Client: The target is the YolD-like protein from Paenibacillus: MEPKKTPRVLQKNIEFFTAALSQHLVSVWQEDPTGVYCEIGNGYIELFSSEMIRVRNQNGTQSHYDRNITMFQLITKDQPI
The starting antibody Fv is: VH: QVQLQESGAEVMKPGASVKISCKATGYKHAPPGTEWVKQRPGHGLEWIGEILYIIGRAYYNEKFKGKATFTADTSSNTAYMQLSSLTSEDSAVYYCARDDPEGNYWGQGTTLTVSS VL: DIELTQSPATLSVTPGDSVSLSCRASQSVAEELHWYQQKSHESPRLLIKYASTSASGIPSRFSGSGSGTDFTLSINSVETEDFGMYFCQQMWIVPYTFGGGTKLEIK

Predicted complex (target, then binder):
Amino acid sequence: MEPKKTPRVLQKNIEFFTAALSQHLVSVWQEDPTGVYCEIGNGYIELFSSEMIRVRNQNGTQSHYDRNITMFQLITKDQPI
Amino acid sequence: QVQLQESGAEVMKPGASVKISCKATGYKHAPPGTEWVKQRPGHGLEWIGEILYIIGRAYYNEKFKGKATFTADTSSNTAYMQLSSLTSEDSAVYYCARDDPEGNYWGQGTTLTVSS
Amino acid sequence: DIELTQSPATLSVTPGDSVSLSCRASQSVAEELHWYQQKSHESPRLLIKYASTSASGIPSRFSGSGSGTDFTLSINSVETEDFGMYFCQQMWIVPYTFGGGTKLEIK
């Protein structure tokens, strides 16, 4: 049985820059009305700023997300150590 | 203040190529990309495409694929659009533009006239 | 390609009137729609981004609404500097097409 993945949350600009440069798949999470984070999307970061993250969805469309209310996590496959 | 400065007006013959530049100044950060827009009287605004510097990728309107080619020199904050095999249909004003959180910025426009 | 149909093509008004400009998309663009103003001999100027968010420095008399396929730009109490062309643009899927425009002119 492979070890479970530890999620890697993007917070700093260098982390967003690196995810965009590498075209790493990310999952997108926002709080529902009860304060629980729920996955609302996934894709590839193409632009970012202090306030907004632009994501290319896998179907070729794009979405924008308010950085202040949105959590982004790297999606990686489990790897043996 | 942030400004996008385009190269000057061009008069070209059919079949030639032209390269339009768009220099960004006044930025505190490197610009994330550049969009290009064509405007002809009676035809409105046409999105040509964009180049996104972080990912090194350009997206083109299929109508302009083979006509327009985007490049950039990020060290000088200058984007370029080359238009090839010019015809009279390429006579237009060409804008570069950027959208970022500090604002939406447009160049002053480059007028291209293609005539024999 | 997503077609954006703006109506009316021309809107003749007196300063002080309130107006609404329509932009309709051939398929849903979610909220990925921008509104621009273009005056004669000038570059476009962003008014509203993402359907309803005012761009920086835009007077409060401009507002945007809508989602999906139907979008509206409202100008409450038109001023003389507001006359010109207005365009919508969708940012949902490549190519990021523009509408044909609405000309706002003095009656």
């Amino acid at each position: 049985m492979e070890p479970k993945k530890t999620p890697r949350v993007l917070q700093k600009n260098i982390e967003f820059f690196t995810a965009a440069l590498s075209q790493h798949l990310v999952s997108v999470w926002q709080e529902d009305p009860t304060g629980v984070y729920c996955e609302i999307g996934n894709g590839y970061i193409e632009l970012f700023s202090s306030e907004m993250i632009r994501v290319r969805n896998q179907n070729g469309t794009q979405s924008h997300y308010d950085r202040n209310i949105t959590m982004f996590q790297l999606i990686t496959k489990d790897q043996p150590i | 203040q942030v400004q996008l400065q385009e190269s000057g007006a061009e008069v070209m013959k059919p079949g030639a190529s032209v390269k339009i530049s768009c220099k960004a100044t006044g930025y505190k950060h490197a610009p994330p990309g550049t969009e290009w827009v064509k405007q002809r009287p009676g035809h409105g605004l046409e999105w040509i495409g964009e180049i996104l510097y972080i990912i090194g990728r350009a997206y083109y309107n299929e109508k302009f694929k083979g006509k327009a080619t985007f490049t950039a020199d990020t060290s000088s904050n200058t984007a370029y659009m080359q238009l090839s095999s010019l015809t009279s249909e390429d006579s237009a004003v060409y804008y570069c533009a950027r959208d970022d959180p500090e604002g939406n910025y447009w160049g002053q426009g480059t007028t291209l006239t293609v005539s024999s | 390609d997503i077609e954006l149909t703006q109506s009316p093509a021309t809107l003749s008004v007196t300063p002080g009137d309130s107006v609404s400009l329509s932009c309709r998309a051939s398929q849903s663009v979610a909220e990925e729609l921008h509104w621009y103003q273009q005056k004669s001999h000038e570059s476009p100027r962003l008014l509203i981004k993402y359907a309803s968010t005012s761009a920086s420095g835009i007077p409060s008399r401009f507002s945007g609404s809508g989602s999906g396929t139907d979008f509206t730009l409202s100008i409450n109490s038109v001023e003389t500097e507001d006359f010109g062309m207005y365009f919508c643009q969708q940012m949902w899927i490549v190519p990021y097409t523009f509408g044909g425009g609405t000309k706002l002119e003095i009656k």

Consultant: All structures and changes in binding discussed here are predictions, not measurements.

Client: Numbering each chain sequentially, what does VL Y96->W do?

Consultant: VL Y96, in CDR-L3, hydrogen-bonds to target R56 and Q62. The mutant is strongly disfavored by the calculation. No reliable binding pose emerges, probably because tryptophan lacks the hydroxyl that makes those bonds and needs more room.

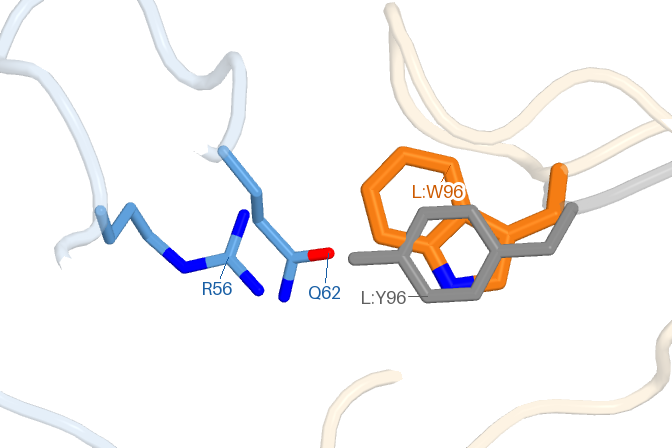
VL Y96->W beside target R56 and Q62, with the old side chain in gray, the new one in orange and the target in blue. These views use one predicted model apiece and draw its polar contacts as dashes; a bond that most other predictions lack is treated as absent in the text.

Client: And its loop neighbor, VL I93->D?

Consultant: VL I93 rests against target T61. Predicted affinity decreases, and the mutant's placement is uncertain. Aspartate is costly to strip of water and may be a poor replacement for a nonpolar contact with threonine.

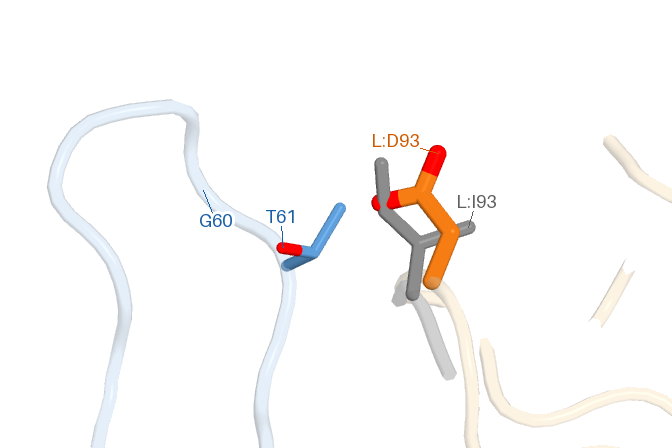
VL I93->D, overlaid on the earlier design's pose, near target G60 and T61.

Client: What about VL E32->T in CDR-L1?

Consultant: VL E32 lies against target H64 and hydrogen-bonds to both its backbone and its side chain. The substitution is predicted to weaken binding greatly. There is no dependable structure to inspect, but threonine is probably too short to make the same bonds.

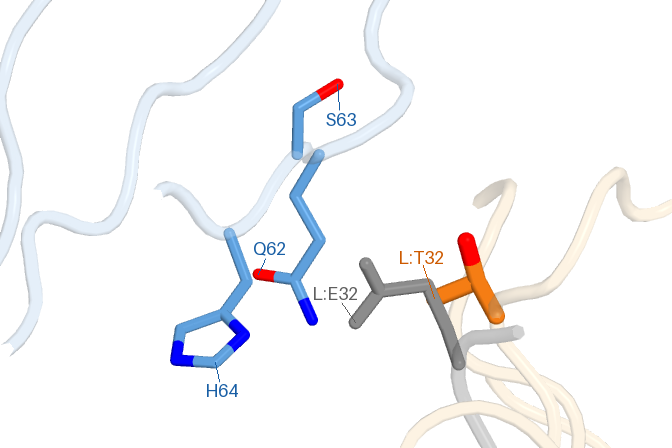
VL E32->T alongside target Q62, S63 and H64.

Client: How does VH I55->K fare?

Consultant: This CDR-H2 isoleucine touches target Q23 and E46. The mutant underperforms badly in silico and has no well-defined pose. A lysine near target E46 might look attractive, but the site seems to need compact nonpolar packing more than another charge.

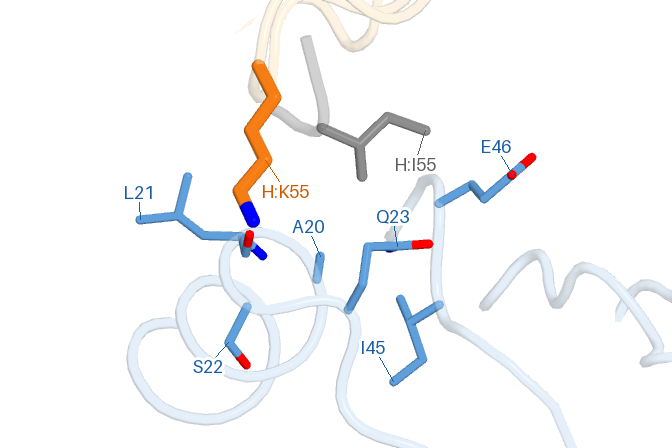
VH I55->K, superimposed on the earlier design's pose, with target residues including Q23, I45 and E46.

Client: What happens with VL Y50->R?

Consultant: VL Y50, in CDR-L2, sits against target M52 and H64. Predicted affinity is about the same, so the starting design remains the running best. Arginine keeps only the H64 contact, while target E46 loses its salt bridge to VH R57 and its packing with VH I55 and Y59. The contacts don't explain why these losses cost so little.

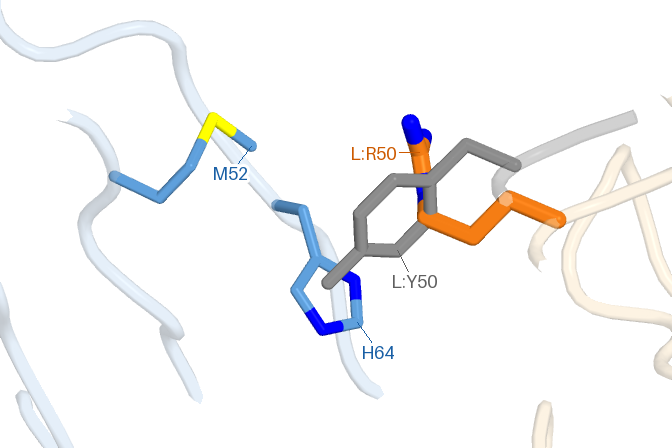
VL Y50->R next to target M52 and H64.

Client: And VH I55->H?

Consultant: This again replaces the isoleucine lying against target Q23 and E46. It is expected to reduce affinity sharply, and no convincing pose results. Histidine, like lysine, is more polar than isoleucine and differently shaped, so it may disturb the same close fit.

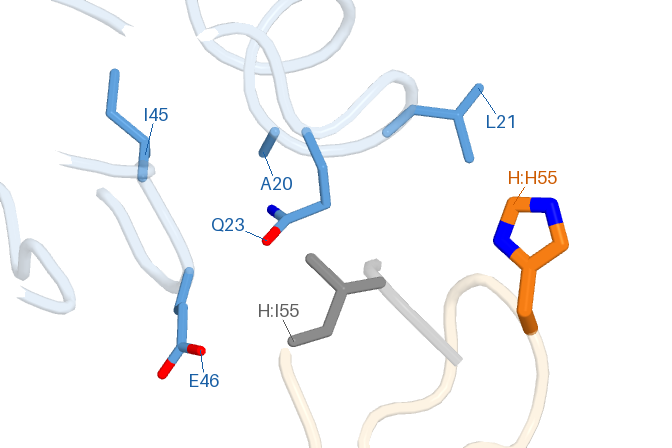
VH I55->H, placed on the earlier design's pose, among target A20, L21, Q23, I45 and E46.

Client: In CDR-H3, what does VH P101->K do?

Consultant: VH P101 touches S49 in a target loop. Predicted affinity decreases steeply, and the new contacts cannot be assigned with confidence. One possibility is that this part of the interface cannot accommodate a positive charge.

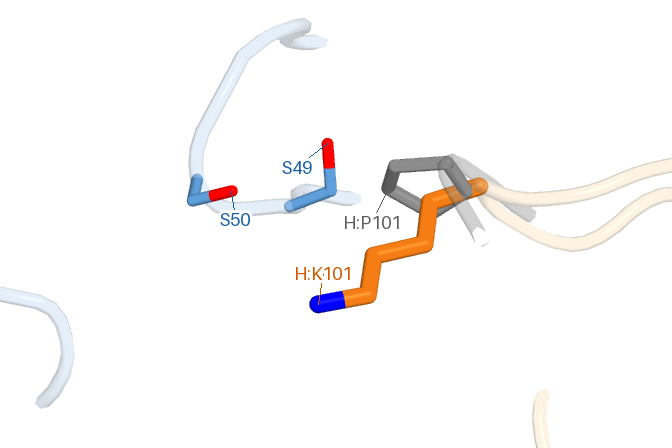
VH P101->K near target S49 and S50.

Client: What about VL M91->I?

Consultant: VL M91, in CDR-L3, hydrogen-bonds through its backbone to target Q62. The substitution is predicted to strengthen binding, and this mutant becomes the running best. Isoleucine makes the same bond, so the contacts alone don't account for the gain. Its branched side chain may help hold the loop in a suitable shape.

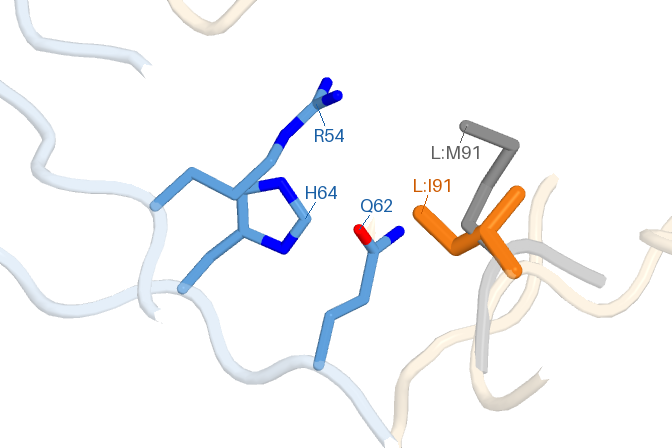
VL M91->I with target R54, Q62 and H64.

Client: And next door, VL W92->Y?

Consultant: VL W92 leans on target T61 and Q62, and its backbone hydrogen-bonds to the Q62 backbone. The calculation favors the mutant, so VL Y92 joins VL I91 in the running best. Tyrosine keeps the T61 contact and the backbone bond but gives up the packing against Q62. The smaller ring may fit more easily beside this target strand.

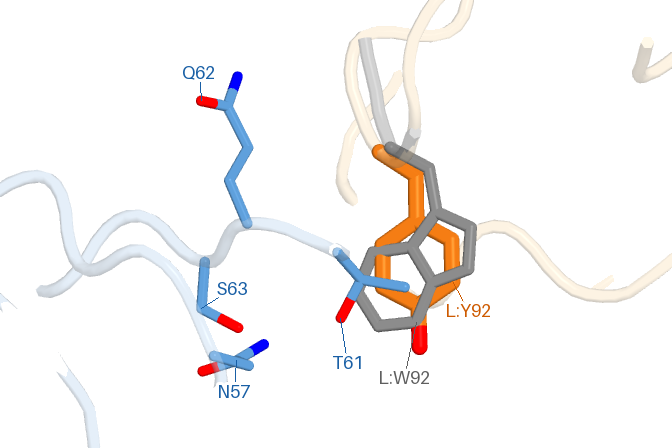
VL W92->Y beside target N57, T61, Q62 and S63.

Client: How does VH L52->E compare?

Consultant: In the starting design, this CDR-H2 leucine contacts target E46 and L47. The mutant falls far short of the running best in silico, with no trustworthy pose. Glutamate probably sacrifices nonpolar packing while bringing a negative charge close to that of target E46.

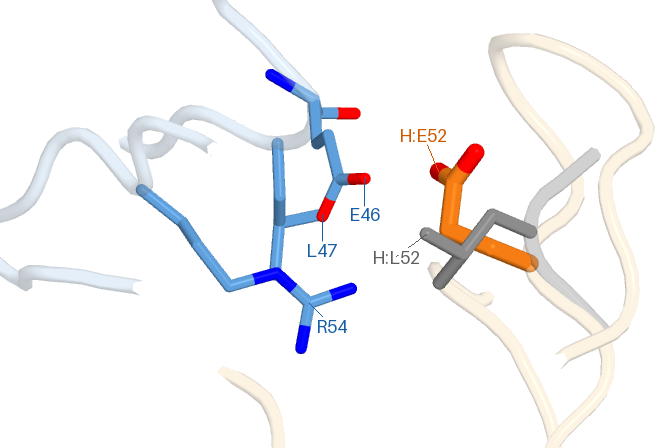
VH L52->E near target E46, L47 and R54.

Client: What does VL Y92->H do?

Consultant: VL Y92 touches target T61 and pairs with the backbone of target Q62. The calculation shows no clear preference, so tyrosine stays. Histidine keeps both interactions and adds a hydrogen bond to the Q62 backbone, while VH I54 loses contact with target A20. Those changes may offset each other.

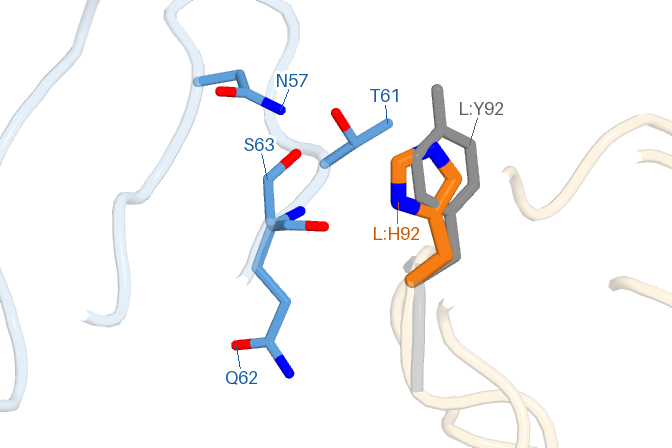
VL Y92->H with target N57, T61, Q62 and S63.

Client: And VL Y50->F?

Consultant: The tyrosine lies against target M52 and H64. Predicted binding is essentially unchanged, and the substitution is not kept. Phenylalanine preserves both contacts, suggesting that the hydroxyl contributes little here.

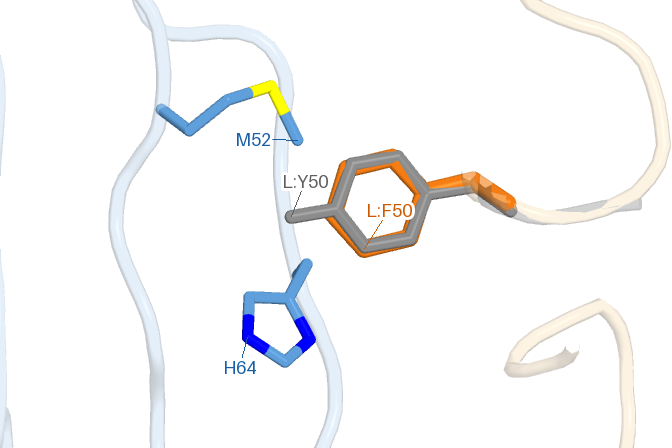
VL Y50->F beside target M52 and H64.

Client: What about VL E32->T, now on the running best?

Consultant: Here VL E32 touches target S63 and H64, with the same hydrogen bonds to H64. Once more, predicted affinity decreases greatly. Threonine only grazes target Q62 and H64. Elsewhere, VL I93 gains a contact with target G60, while target E46 loses its VH R57 salt bridge and VH Y59 packing. Those E46 losses are tolerated in VL Y50->R, so the missing H64 bonds are the likelier cause.

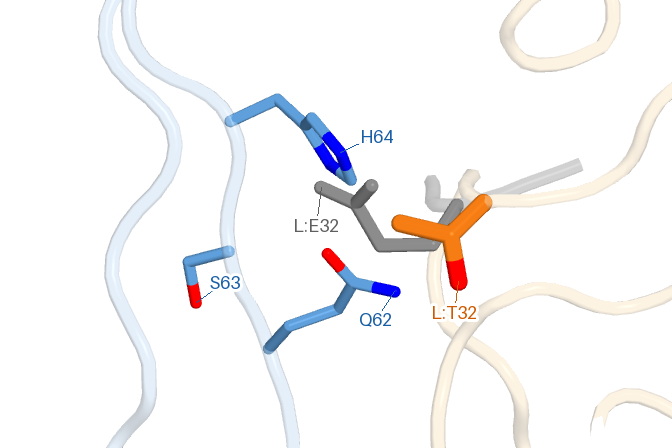
VL E32->T next to target Q62, S63 and H64.

Client: How does VL I91->Y fare?

Consultant: VL I91 meets target Q62 through a backbone hydrogen bond. This mutant is disfavored by the calculation, so isoleucine remains. The bond survives, but packing is lost between VL Y50 and target M52, and between VL Y96 and target Q62. The bulky ring probably nudges its neighbors out of place.

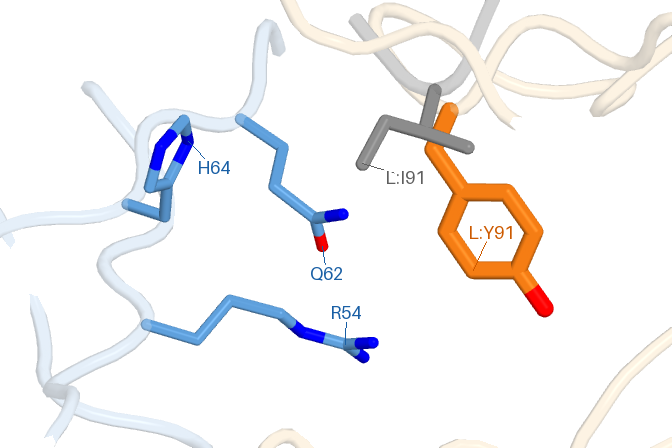
VL I91->Y near target R54, Q62 and H64.

Client: And VL Y92->G?

Consultant: The tyrosine rests on target T61 while its backbone bonds to target Q62. The substitution is expected to reduce affinity severely, and the pose becomes uncertain. Glycine could in principle keep the backbone bond, but it offers no side chain for packing and may leave the loop too flexible.

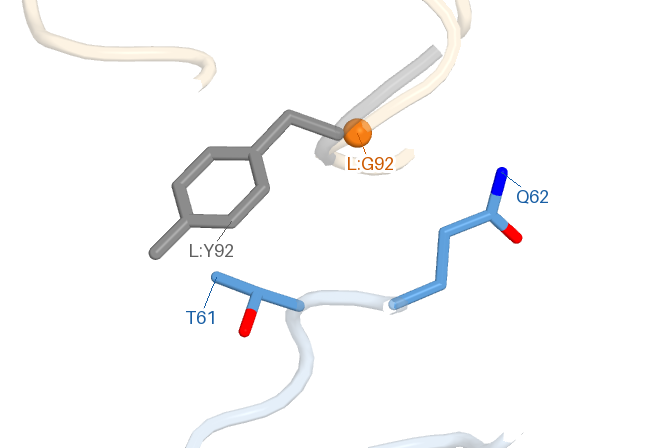
VL Y92->G alongside target T61 and Q62.

Client: What happens with VH P101->L?

Consultant: The proline contacts only target S49. This mutant outperforms the running best in silico and takes its place. Leucine reaches target L47, F48, M52 and R54, and VH E102 now touches target S49. The likely benefit is coverage of a largely hydrophobic patch. That surface, with positively charged R54 beside it, would also suit the earlier lysine poorly.

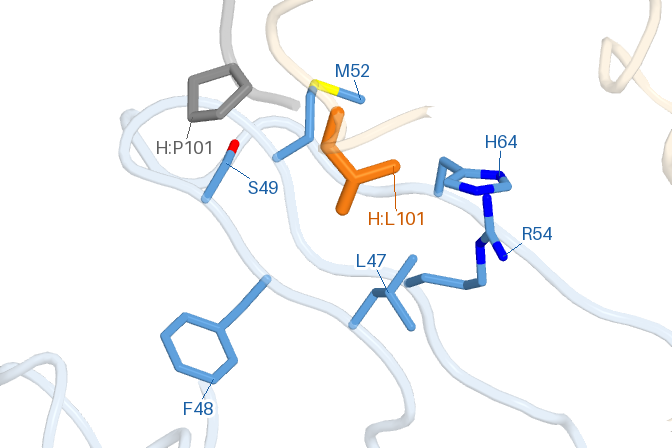
VH P101->L, with the old binder overlaid on the new pose, among target residues including L47, F48, S49, M52 and R54.

Client: With that in place, what does VH L52->E do?

Consultant: VH L52 now touches only target E46. Binding is again predicted to weaken greatly, with no reliable pose. Repulsion from target E46 remains a plausible reason in both settings.

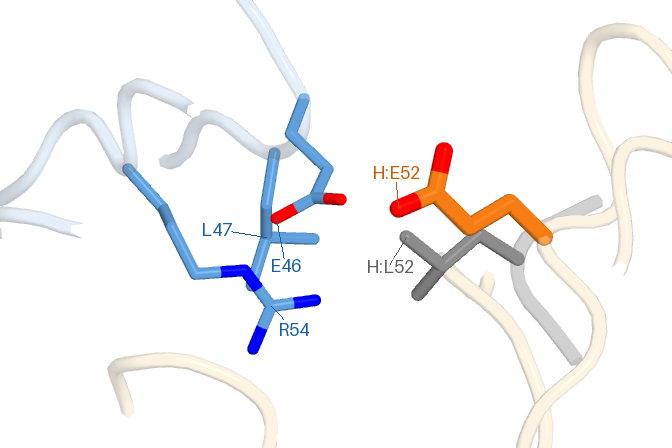
VH L52->E beside target E46, L47 and R54.

Client: And VH I55->V?

Consultant: The isoleucine still sits against target Q23 and E46. Predicted affinity hardly moves, so the running best stands. Valine retains both contacts, and VH R57 gains a hydrogen bond to target Q23. Taken with lysine and histidine, this suggests that a branched, nonpolar side chain matters more than its exact length.

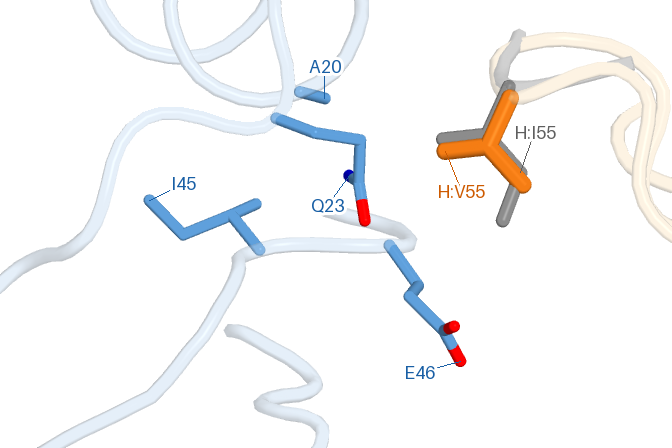
VH I55->V with target A20, Q23, I45 and E46.

Client: Which design is best overall?

Consultant: It combines VL M91->I, VL W92->Y and VH P101->L, and the calculation strongly favors it over the start. Its sequence is: VH: QVQLQESGAEVMKPGASVKISCKATGYKHAPPGTEWVKQRPGHGLEWIGEILYIIGRAYYNEKFKGKATFTADTSSNTAYMQLSSLTSEDSAVYYCARDDLEGNYWGQGTTLTVSS VL: DIELTQSPATLSVTPGDSVSLSCRASQSVAEELHWYQQKSHESPRLLIKYASTSASGIPSRFSGSGSGTDFTLSINSVETEDFGMYFCQQIYIVPYTFGGGTKLEIK

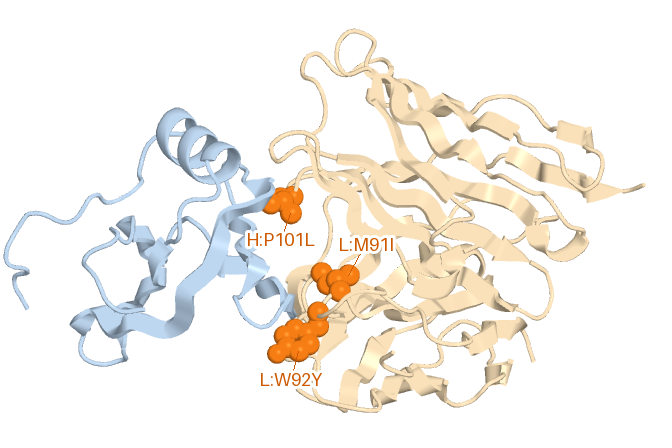
The whole final complex, with the target in pale blue, the binder in pale orange and the side chains that differ from the start as orange spheres.

Client: So what does this target want from a binder?

Consultant: Along the target strand from T61 to H64, the predictions favor hydrogen bonds supported by close packing. That means the reach of glutamate at VL 32 for target H64, and tyrosine at VL 96 for target R56 and Q62. VL 91 and 92 hold target Q62 through their backbones, yet their side chains matter: isoleucine is preferred at 91, and a modest ring such as tyrosine or histidine at 92. Nonpolar VL I93 suits target T61, while VL 50 is more forgiving, accepting tyrosine, phenylalanine or arginine.

On the VH side, they favor leucine at VH 101 against target L47, F48 and M52, leucine at VH 52, and isoleucine or valine at VH 55. The modelled interface also has salt bridges from VH E50 to target R54 and from VH R57 to target E46, plus hydrogen bonds from VH Y59 to target E46 and R56, though no mutant probes those positions directly.

The predictions argue against glutamate at VH 52, lysine or histidine at VH 55, lysine at VH 101 and aspartate at VL 93, all of which put polar or charged groups at nonpolar contacts. They also disfavor extra bulk at VL 91 or 96, shortening VL E32 to threonine, and removing the side chain at VL 92.